# Mutating a nanobody against a DUF695 protein

The target was a DUF695 domain-containing protein from Cytophagales, possibly a single domain of it.

Target sequence: MWIASKNGFISIVQHRDMPDQVLLRARVKKDLESLFPSEEIIATPEADYGFRVFVSKEKAVEIISKQVMDIDYPNFKNAIAKIPNQRDKLDAYHDIWGVMWNYAKNQ

Starting nanobody, numbered sequentially along the chain: EVQLVESGGGLVQAGGSLRLSCAASGFIFSYEVMYWYRQAPGKEREWVAAILLKGGAFYADSVKGRFTISRDNSKNTVYLQMNSLKPEDTAVYYCNVRRYGKGDDPYDYWGQGTQVTVSS

The two are predicted to dock like this:
Amino acid sequence: MWIASKNGFISIVQHRDMPDQVLLRARVKKDLESLFPSEEIIATPEADYGFRVFVSKEKAVEIISKQVMDIDYPNFKNAIAKIPNQRDKLDAYHDIWGVMWNYAKNQ
Amino acid sequence: EVQLVESGGGLVQAGGSLRLSCAASGFIFSYEVMYWYRQAPGKEREWVAAILLKGGAFYADSVKGRFTISRDNSKNTVYLQMNSLKPEDTAVYYCNVRRYGKGDDPYDYWGQGTQVTVSS
Repeated sequence: MWIASKNGFISIVQHRDMPDQVLLRARVKKDLESLFPSEEIIATPEADYGFRVFVSKEKAVEIISKQVMDIDYPNFKNAIAKIPNQRDKLDAYHDIWGVMWNYAKNQ
Repeated sequence: EVQLVESGGGLVQAGGSLRLSCAASGFIFSYEVMYWYRQAPGKEREWVAAILLKGGAFYADSVKGRFTISRDNSKNTVYLQMNSLKPEDTAVYYCNVRRYGKGDDPYDYWGQGTQVTVSS
């Protein structure tokens, strides 16, 4: 699962061997620090996602639910433009929008 | 070059205890999550325990309350204290470090393993 939110861009995958755990992965550390101020953030500089946190599935549900409850904007990119430490992603989010728009247009 | 060397296995009666050690080299030990796995004859290798950089520990349900994982970053060593051993704990025990490269697929480095045999 990929999540783009006001807190950052997160990838969520199952831990290969720990059934109760997911890996929340980010390309930049700040995207995990805002969600996990006291958790161990593991650096993996050779991977595509340079940072990851072990999270229980229950805690991941809690975090995702809170992010949904915090949606107060009619337009995501306009909301990101107002967040100083996240606005550097605007061009990347526009490219994602464009890729998905082109995919749907070619259906 | 990553090397992992397990020790401390042996033969023990049911209800007994053993302490496994794994000496690590060839990577920055204090930056890596360390794992224990085991493999019984005719079975797939299974995860046993994991320990985070600062000592946060996770256990398979089958060993919770009996096994304790720990680490000493000054000695580049991870330990598995095994108490209240059962015949079903009989296996080769492996130390593991999991690395992540391009494509984010995990790849594992394994030690040679240490045999644990629990007799009834």

All structures and binding outcomes here are computed predictions, with no affinity measurements behind them.

## Trial 1: L53N+K54Y+D108E

In the starting nanobody, the first reference, L53 and K54 of CDR2 made backbone hydrogen bonds to target E40, and K54 also packed against it. CDR3's D108 formed a salt bridge with target R16. Predicted affinity was far lower with these mutations, and they were discarded. No reliable pose emerged, leaving the cause unclear.

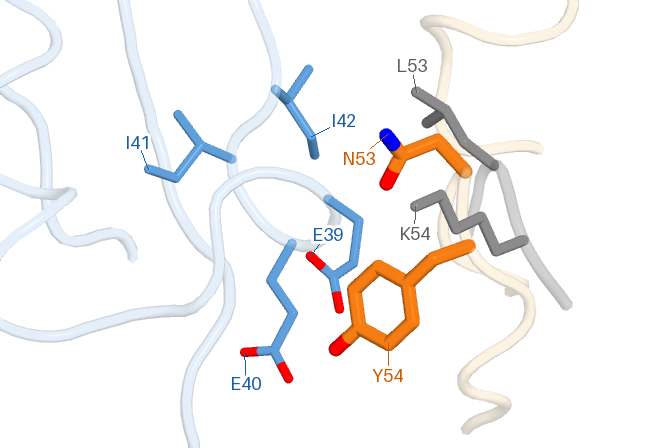
K54Y and L53N beside target E39, E40, I41 and I42, with old side chains gray, new ones orange and target residues blue. Dashes in these pictures mark polar contacts in a single prediction; the text goes by what most predictions agree on, which may be fewer bonds.

## Trial 2: Y107R

CDR3's Y107 only grazed target E46. Predicted affinity was essentially unchanged with arginine, so the reference stood. Despite its complementary charge, R107 found no lasting partner, suggesting a peripheral position.

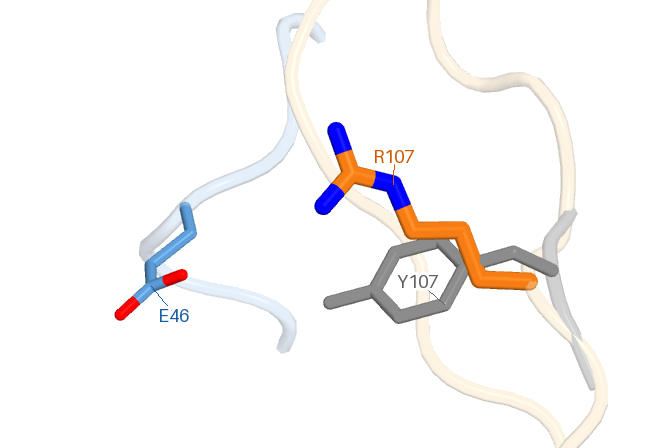
Y107R near target E46.

## Trial 3: L53P

Binder L53 engaged target E40 through its backbone. Proline was predicted to strengthen binding, and this design became the reference. P53 gave up that hydrogen bond but packed against target E40 and I42. Binder L52 also reached I42, while Y100 left target T44. The ring probably fitted this surface well and may have stiffened CDR2.

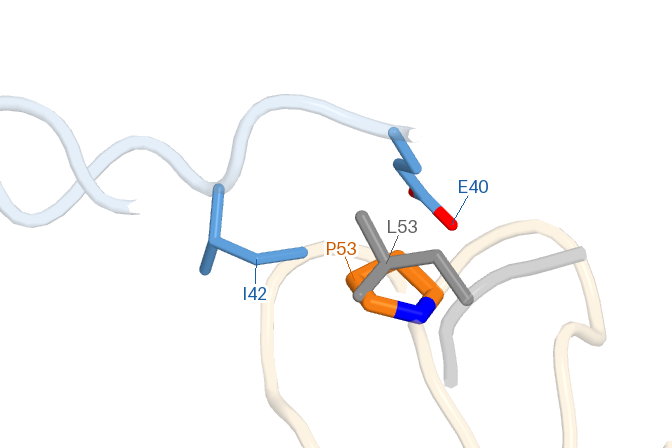
L53P with target E40 and I42.

## Trial 4: G56K+R98P+G103Y

CDR2's G56 had no stable contact. In CDR3, R98 hydrogen-bonded to target H15 and paired with D17 but lay near the positive R16, while G103 bonded through its backbone to target D48.

The modelled interface improved, and all three mutations were carried forward. K56 formed a salt bridge with target E39, Y103 kept the backbone bond, and P98 merely brushed target R16. Binder Y100 lost its packing on target R52. The new charge pair and reduced repulsion may have outweighed the losses, though no mutation could be credited individually.

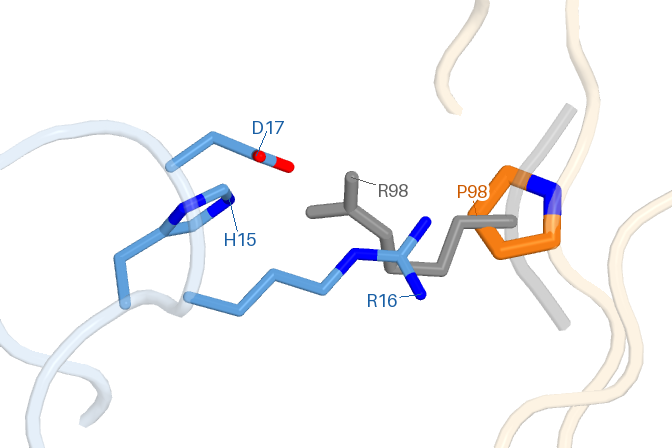
R98P with target H15, R16 and D17.

## Trial 5: Y31K+G101L+P106A

CDR1's Y31 made no persistent contact. In CDR3, G101 skimmed target E46, A47 and D48, and P106 skimmed target R16.

This design was expected to be a stronger binder and became the reference. The new side chains added no direct contacts, but binder Y100 regained target T44 and R52, and K102 made a backbone-to-backbone hydrogen bond with target E46. Binder D104 lost its bonds to the backbone of target D48 and Y49. CDR3 may have settled into a better shape.

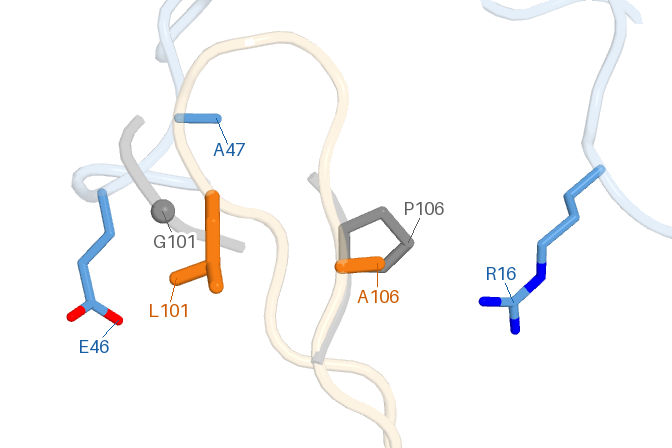
G101L and P106A near target R16, E46 and A47.

## Trial 6: K56Y+F58K+Y103H

Binder K56 paired with target E39, F58 in CDR2 packed against target M18, Q21 and F54, and Y103 held the backbone bond to target D48. The modelled interface deteriorated sharply, and the reference was retained.

H103 preserved its bond, but Y56 had no steady partner. K58 packed on target F54 and bonded to its backbone, abandoning M18 and Q21. Losing a salt bridge while putting a charge on a largely nonpolar patch was probably costly.

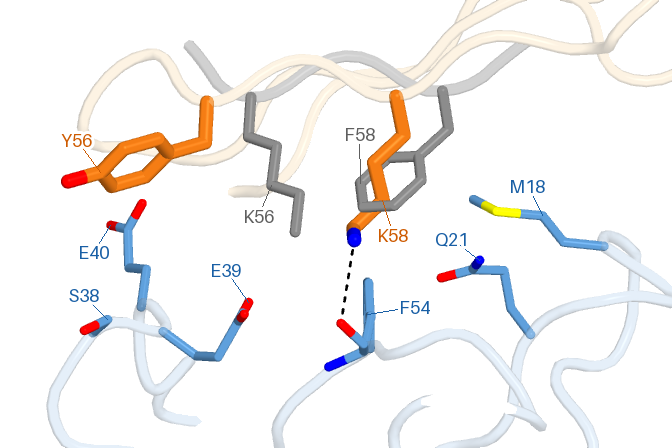
F58K and K56Y with target M18, Q21, E39 and F54.

## Trial 7: Y35V+F58Y+R99N

CDR1's Y35 hydrogen-bonded to and packed against target H15, binder F58 covered target M18, Q21 and F54, and CDR3's R99 paired with target E46. The combination was predicted to weaken binding greatly and was dropped. The model could not place the nanobody with confidence. Valine lacks tyrosine's ring and hydroxyl, and asparagine lacks arginine's charge, so several anchors may have gone together.

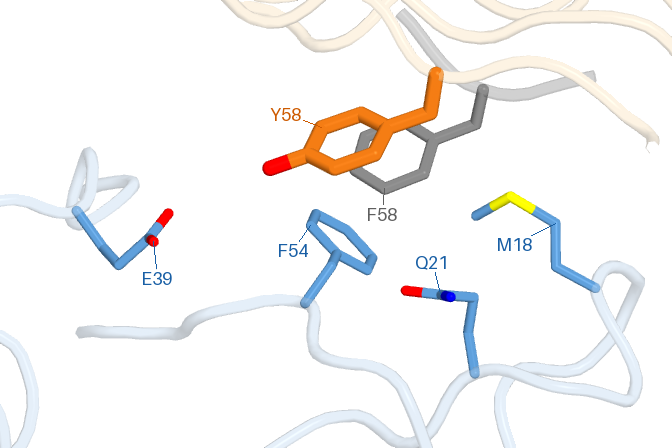
F58Y near target M18, Q21, E39 and F54.

## Trial 8: V33Y+Y35T+Y100R

CDR1's V33 rested on target I42 and F54, binder Y35 on target H15, and binder Y100 on target T44 and R52. A much weaker binder was expected from these mutations, so none was kept.

Y33 retained only target F54, T35 lost H15, and binder P53 came off I42. R100 still packed on target R52, but now set positive charge against positive charge. Poorer packing and repulsion probably both contributed.

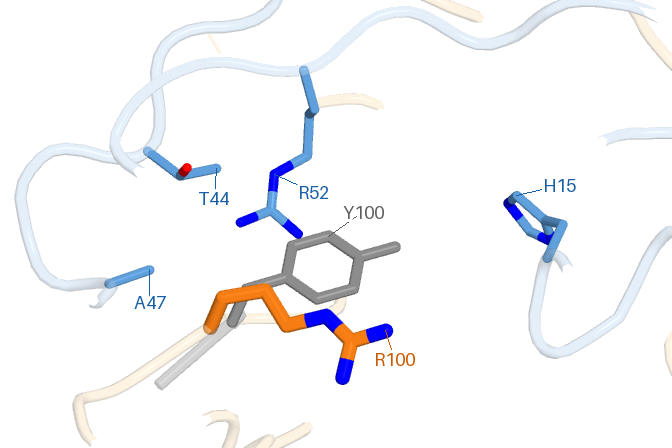
Y100R with target H15, T44, A47 and R52.

## Trial 9: Y100G+Y103R+D104Q

In CDR3, Y100 lay against target T44 and R52, Y103 bonded to target D48, and D104 formed a salt bridge with target R25. Predicted affinity was much lower, and the reference stayed. G100 only grazed target E46, and neither R103 nor Q104 held a contact. With the ring and the negative charge gone, the loop apparently lost much of its grip.

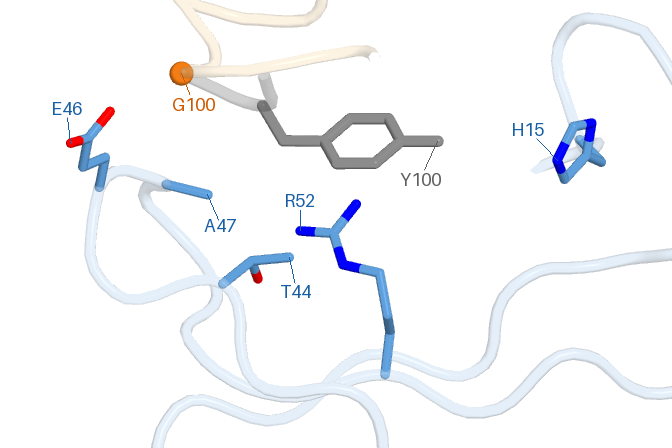
Y100G with target T44, E46, A47 and R52.

## Trial 10: L52Q

CDR2's L52 packed against target E40 and F54. Glutamine left predicted affinity about level and was not adopted. Q52 kept target E40 and exchanged F54 for I42, suggesting that a polar side chain of similar size could supply comparable packing.

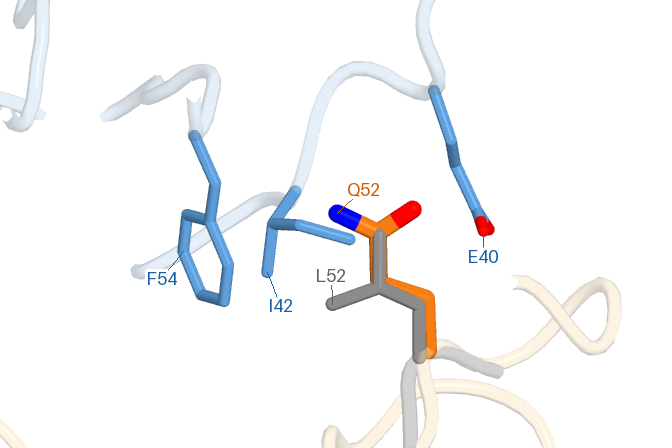
L52Q with target E40, I42 and F54.

## Trial 11: K54I+Y103E+A106P

Binder K54 packed on target E40 and bonded to it through the backbone, Y103 bonded to target D48, and A106 lightly touched target R16. These mutations were expected to hurt and were set aside.

I54 and P106 reproduced the old contacts, but E103 lost its bond. Binder R99 and K102 released target E46, and D104 released target R25, although Y100 gained contacts. A glutamate beside the target's acidic E46 and D48 may have displaced the loop.

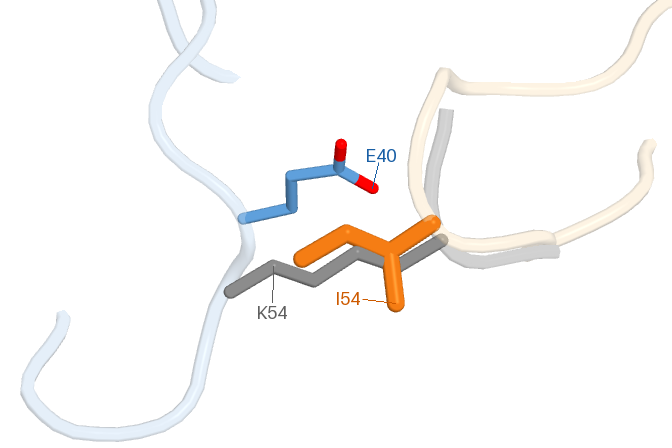
K54I beside target E40.

## Trial 12: L52I+P53I+K56F

In CDR2, L52 and P53 covered target E40, I42 and F54 between them, and K56 paired with target E39. The design was predicted to bind far more weakly and was rejected. With no dependable pose, the reason remained uncertain, but phenylalanine could not replace the salt bridge, and adjacent branched isoleucines may have distorted the loop.

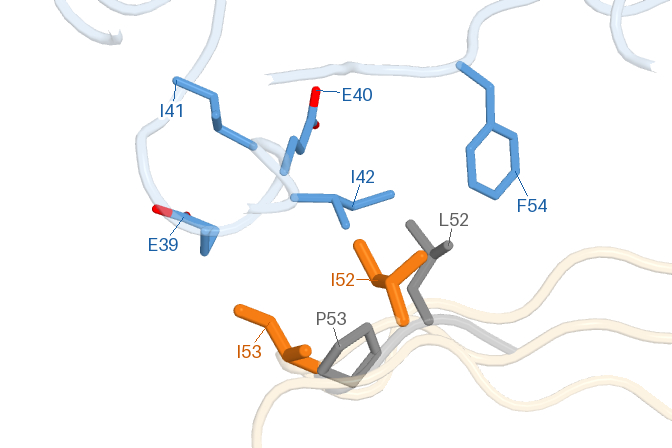
L52I and P53I near target E39, E40, I42 and F54.

## Trial 13: F58T+L101F+Y103M

Binder F58 sat on target M18, Q21 and F54, L101 skimmed target E46 to D48, and Y103 bonded to D48. The modelled interface deteriorated severely, leaving the reference in place.

F101 packed on target E46, M103 kept the backbone bond, and binder D104 gained target Y49 and R52. T58, however, scarcely reached target M18. The missing aromatic ring was the likeliest cause, consistent with trial 6.

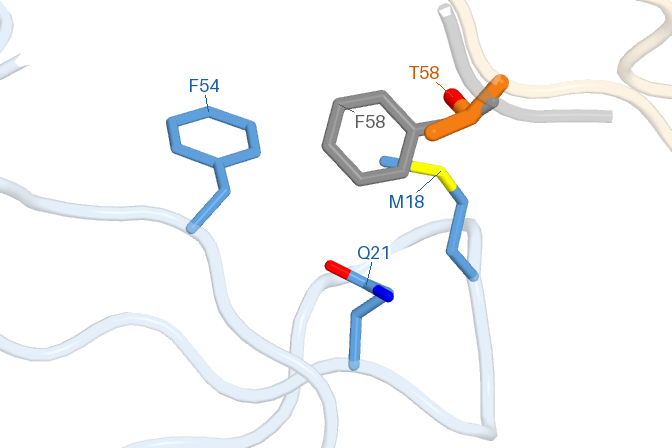
F58T with target M18, Q21 and F54.

## Trial 14: R99L+L101G+Y103G

Binder R99 paired with target E46, L101 lay loosely along the same target loop, and Y103 bonded to target D48. Predicted affinity was lower, and the mutations were not kept. The glycines preserved the existing contacts and binder D104 gained target Y49, but L99 had no partner. The lost salt bridge and a more flexible CDR3 could each have mattered.

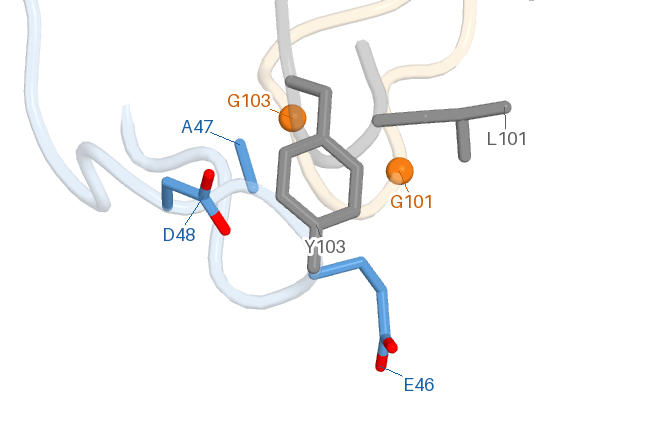
L101G and Y103G with target E46, A47 and D48.

## Trial 15: Y103A

Binder Y103 bonded to target D48 through its backbone. Alanine was predicted to weaken binding, so tyrosine stayed. A103 still bonded to D48 and even packed against it, but binder R99 and K102 both lost target E46. The side chain therefore seemed to matter indirectly, by positioning its neighbors.

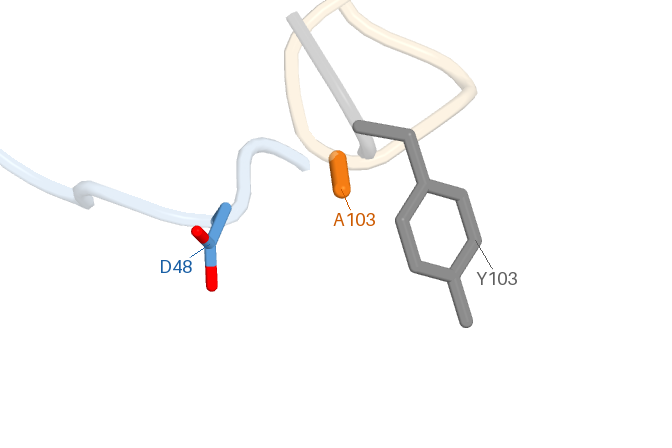
Y103A beside target D48.

## Trial 16: K54R+N96F+D104R

Binder K54 contacted target E40, CDR3's N96 brushed target R16, and D104 paired with target R25. This set was expected to hurt greatly and was discarded.

R54 added a salt bridge to target E40, and F96 remained marginal. R104 had no stable contact, and binder Y103 lost target D48. Reversing the charge facing target R25 probably outweighed any gain in CDR2.

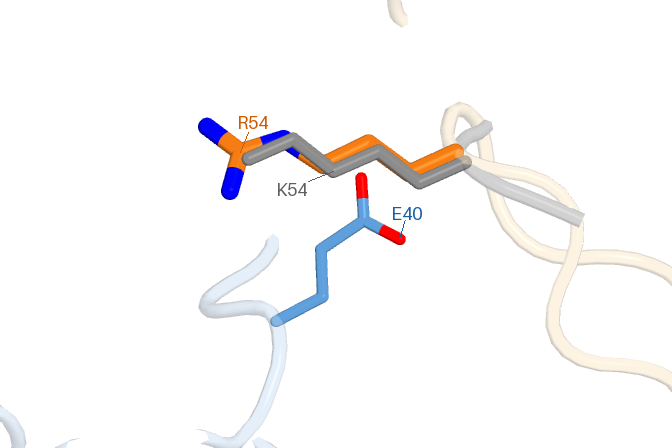
K54R beside target E40.

## Trial 17: E32N+L101G+Y103N

CDR1's E32 had no lasting contact, binder L101 grazed target E46 to D48, and Y103 bonded to D48. The result was expected to be a weaker binder, and the reference held. The mutated positions kept much the same contacts, while binder K102 lost its bond to target E46. These small differences offered no clear explanation.

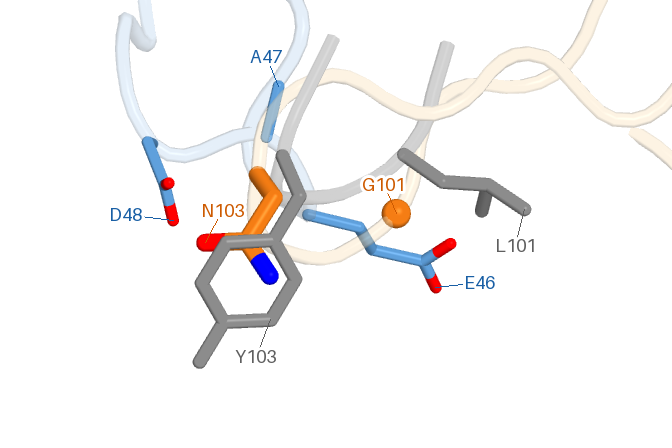
L101G and Y103N with target E46, A47 and D48.

## Trial 18: Y103N

Here only binder Y103, with its backbone bond to target D48, was replaced. Predicted affinity hardly moved, and the reference was retained. N103 kept that bond, and binder K102 again lost target E46, so that loss alone seemed tolerable. Unlike alanine, asparagine preserved the salt bridge from binder R99 to target E46. The decline in trial 17 thus probably involved E32N, L101G or both.

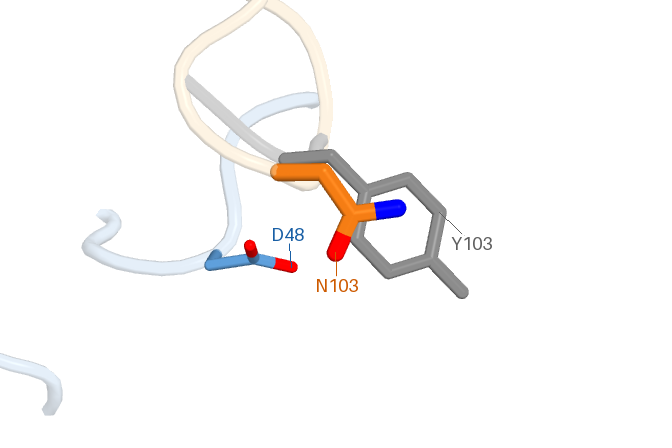
Y103N beside target D48.

## The best design and what the target wants

The best design came from trial 5 and carried Y31K+L53P+G56K+R98P+G101L+Y103Y's parent change G103Y+P106A. Its predicted affinity was far higher than the starting nanobody's, and its interface was modelled with confidence.

Final sequence: EVQLVESGGGLVQAGGSLRLSCAASGFIFSKEVMYWYRQAPGKEREWVAAILPKGKAFYADSVKGRFTISRDNSKNTVYLQMNSLKPEDTAVYYCNVPRYLKYDDAYDYWGQGTQVTVSS

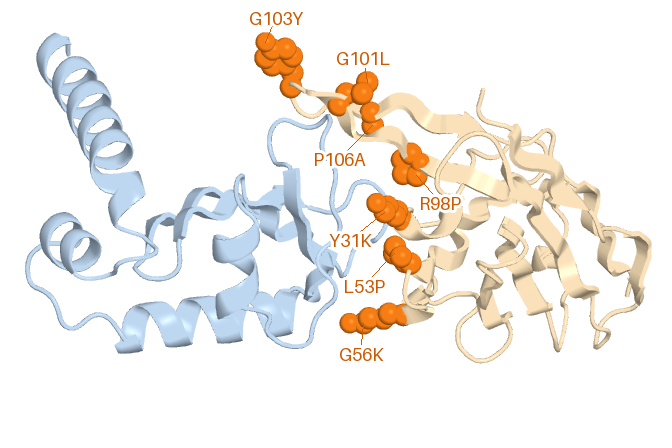
The final complex, with the target pale blue, the binder pale orange and side chains that differ from the start as orange spheres.

The predictions favor compact nonpolar residues, binder V33 and P53, against target I42, with leucine or glutamine at binder position 52. They favor aromatic rings at binder Y35 on target H15, F58 on target M18, Q21 and F54, and Y100 on target T44 and R52. Framework Y37 and W47 also contacted target D17, but were never varied.

Around this packing, the predictions favor complementary charges: binder K56 and R99 opposite target E39 and E46, and binder D104 and D108 opposite target R25 and R16. Binder positions 54 and 103 supplied backbone bonds to target E40 and D48, and at 103 tyrosine or asparagine fared better than alanine.

The changes to avoid, on these predictions, are removing the rings at binder positions 35, 58 and 100, breaking the charge pairs, placing positive charge at 100 or 104 or negative charge at 103, and returning 101 to glycine. These warnings rest on mutations made in combination, so each is an inference.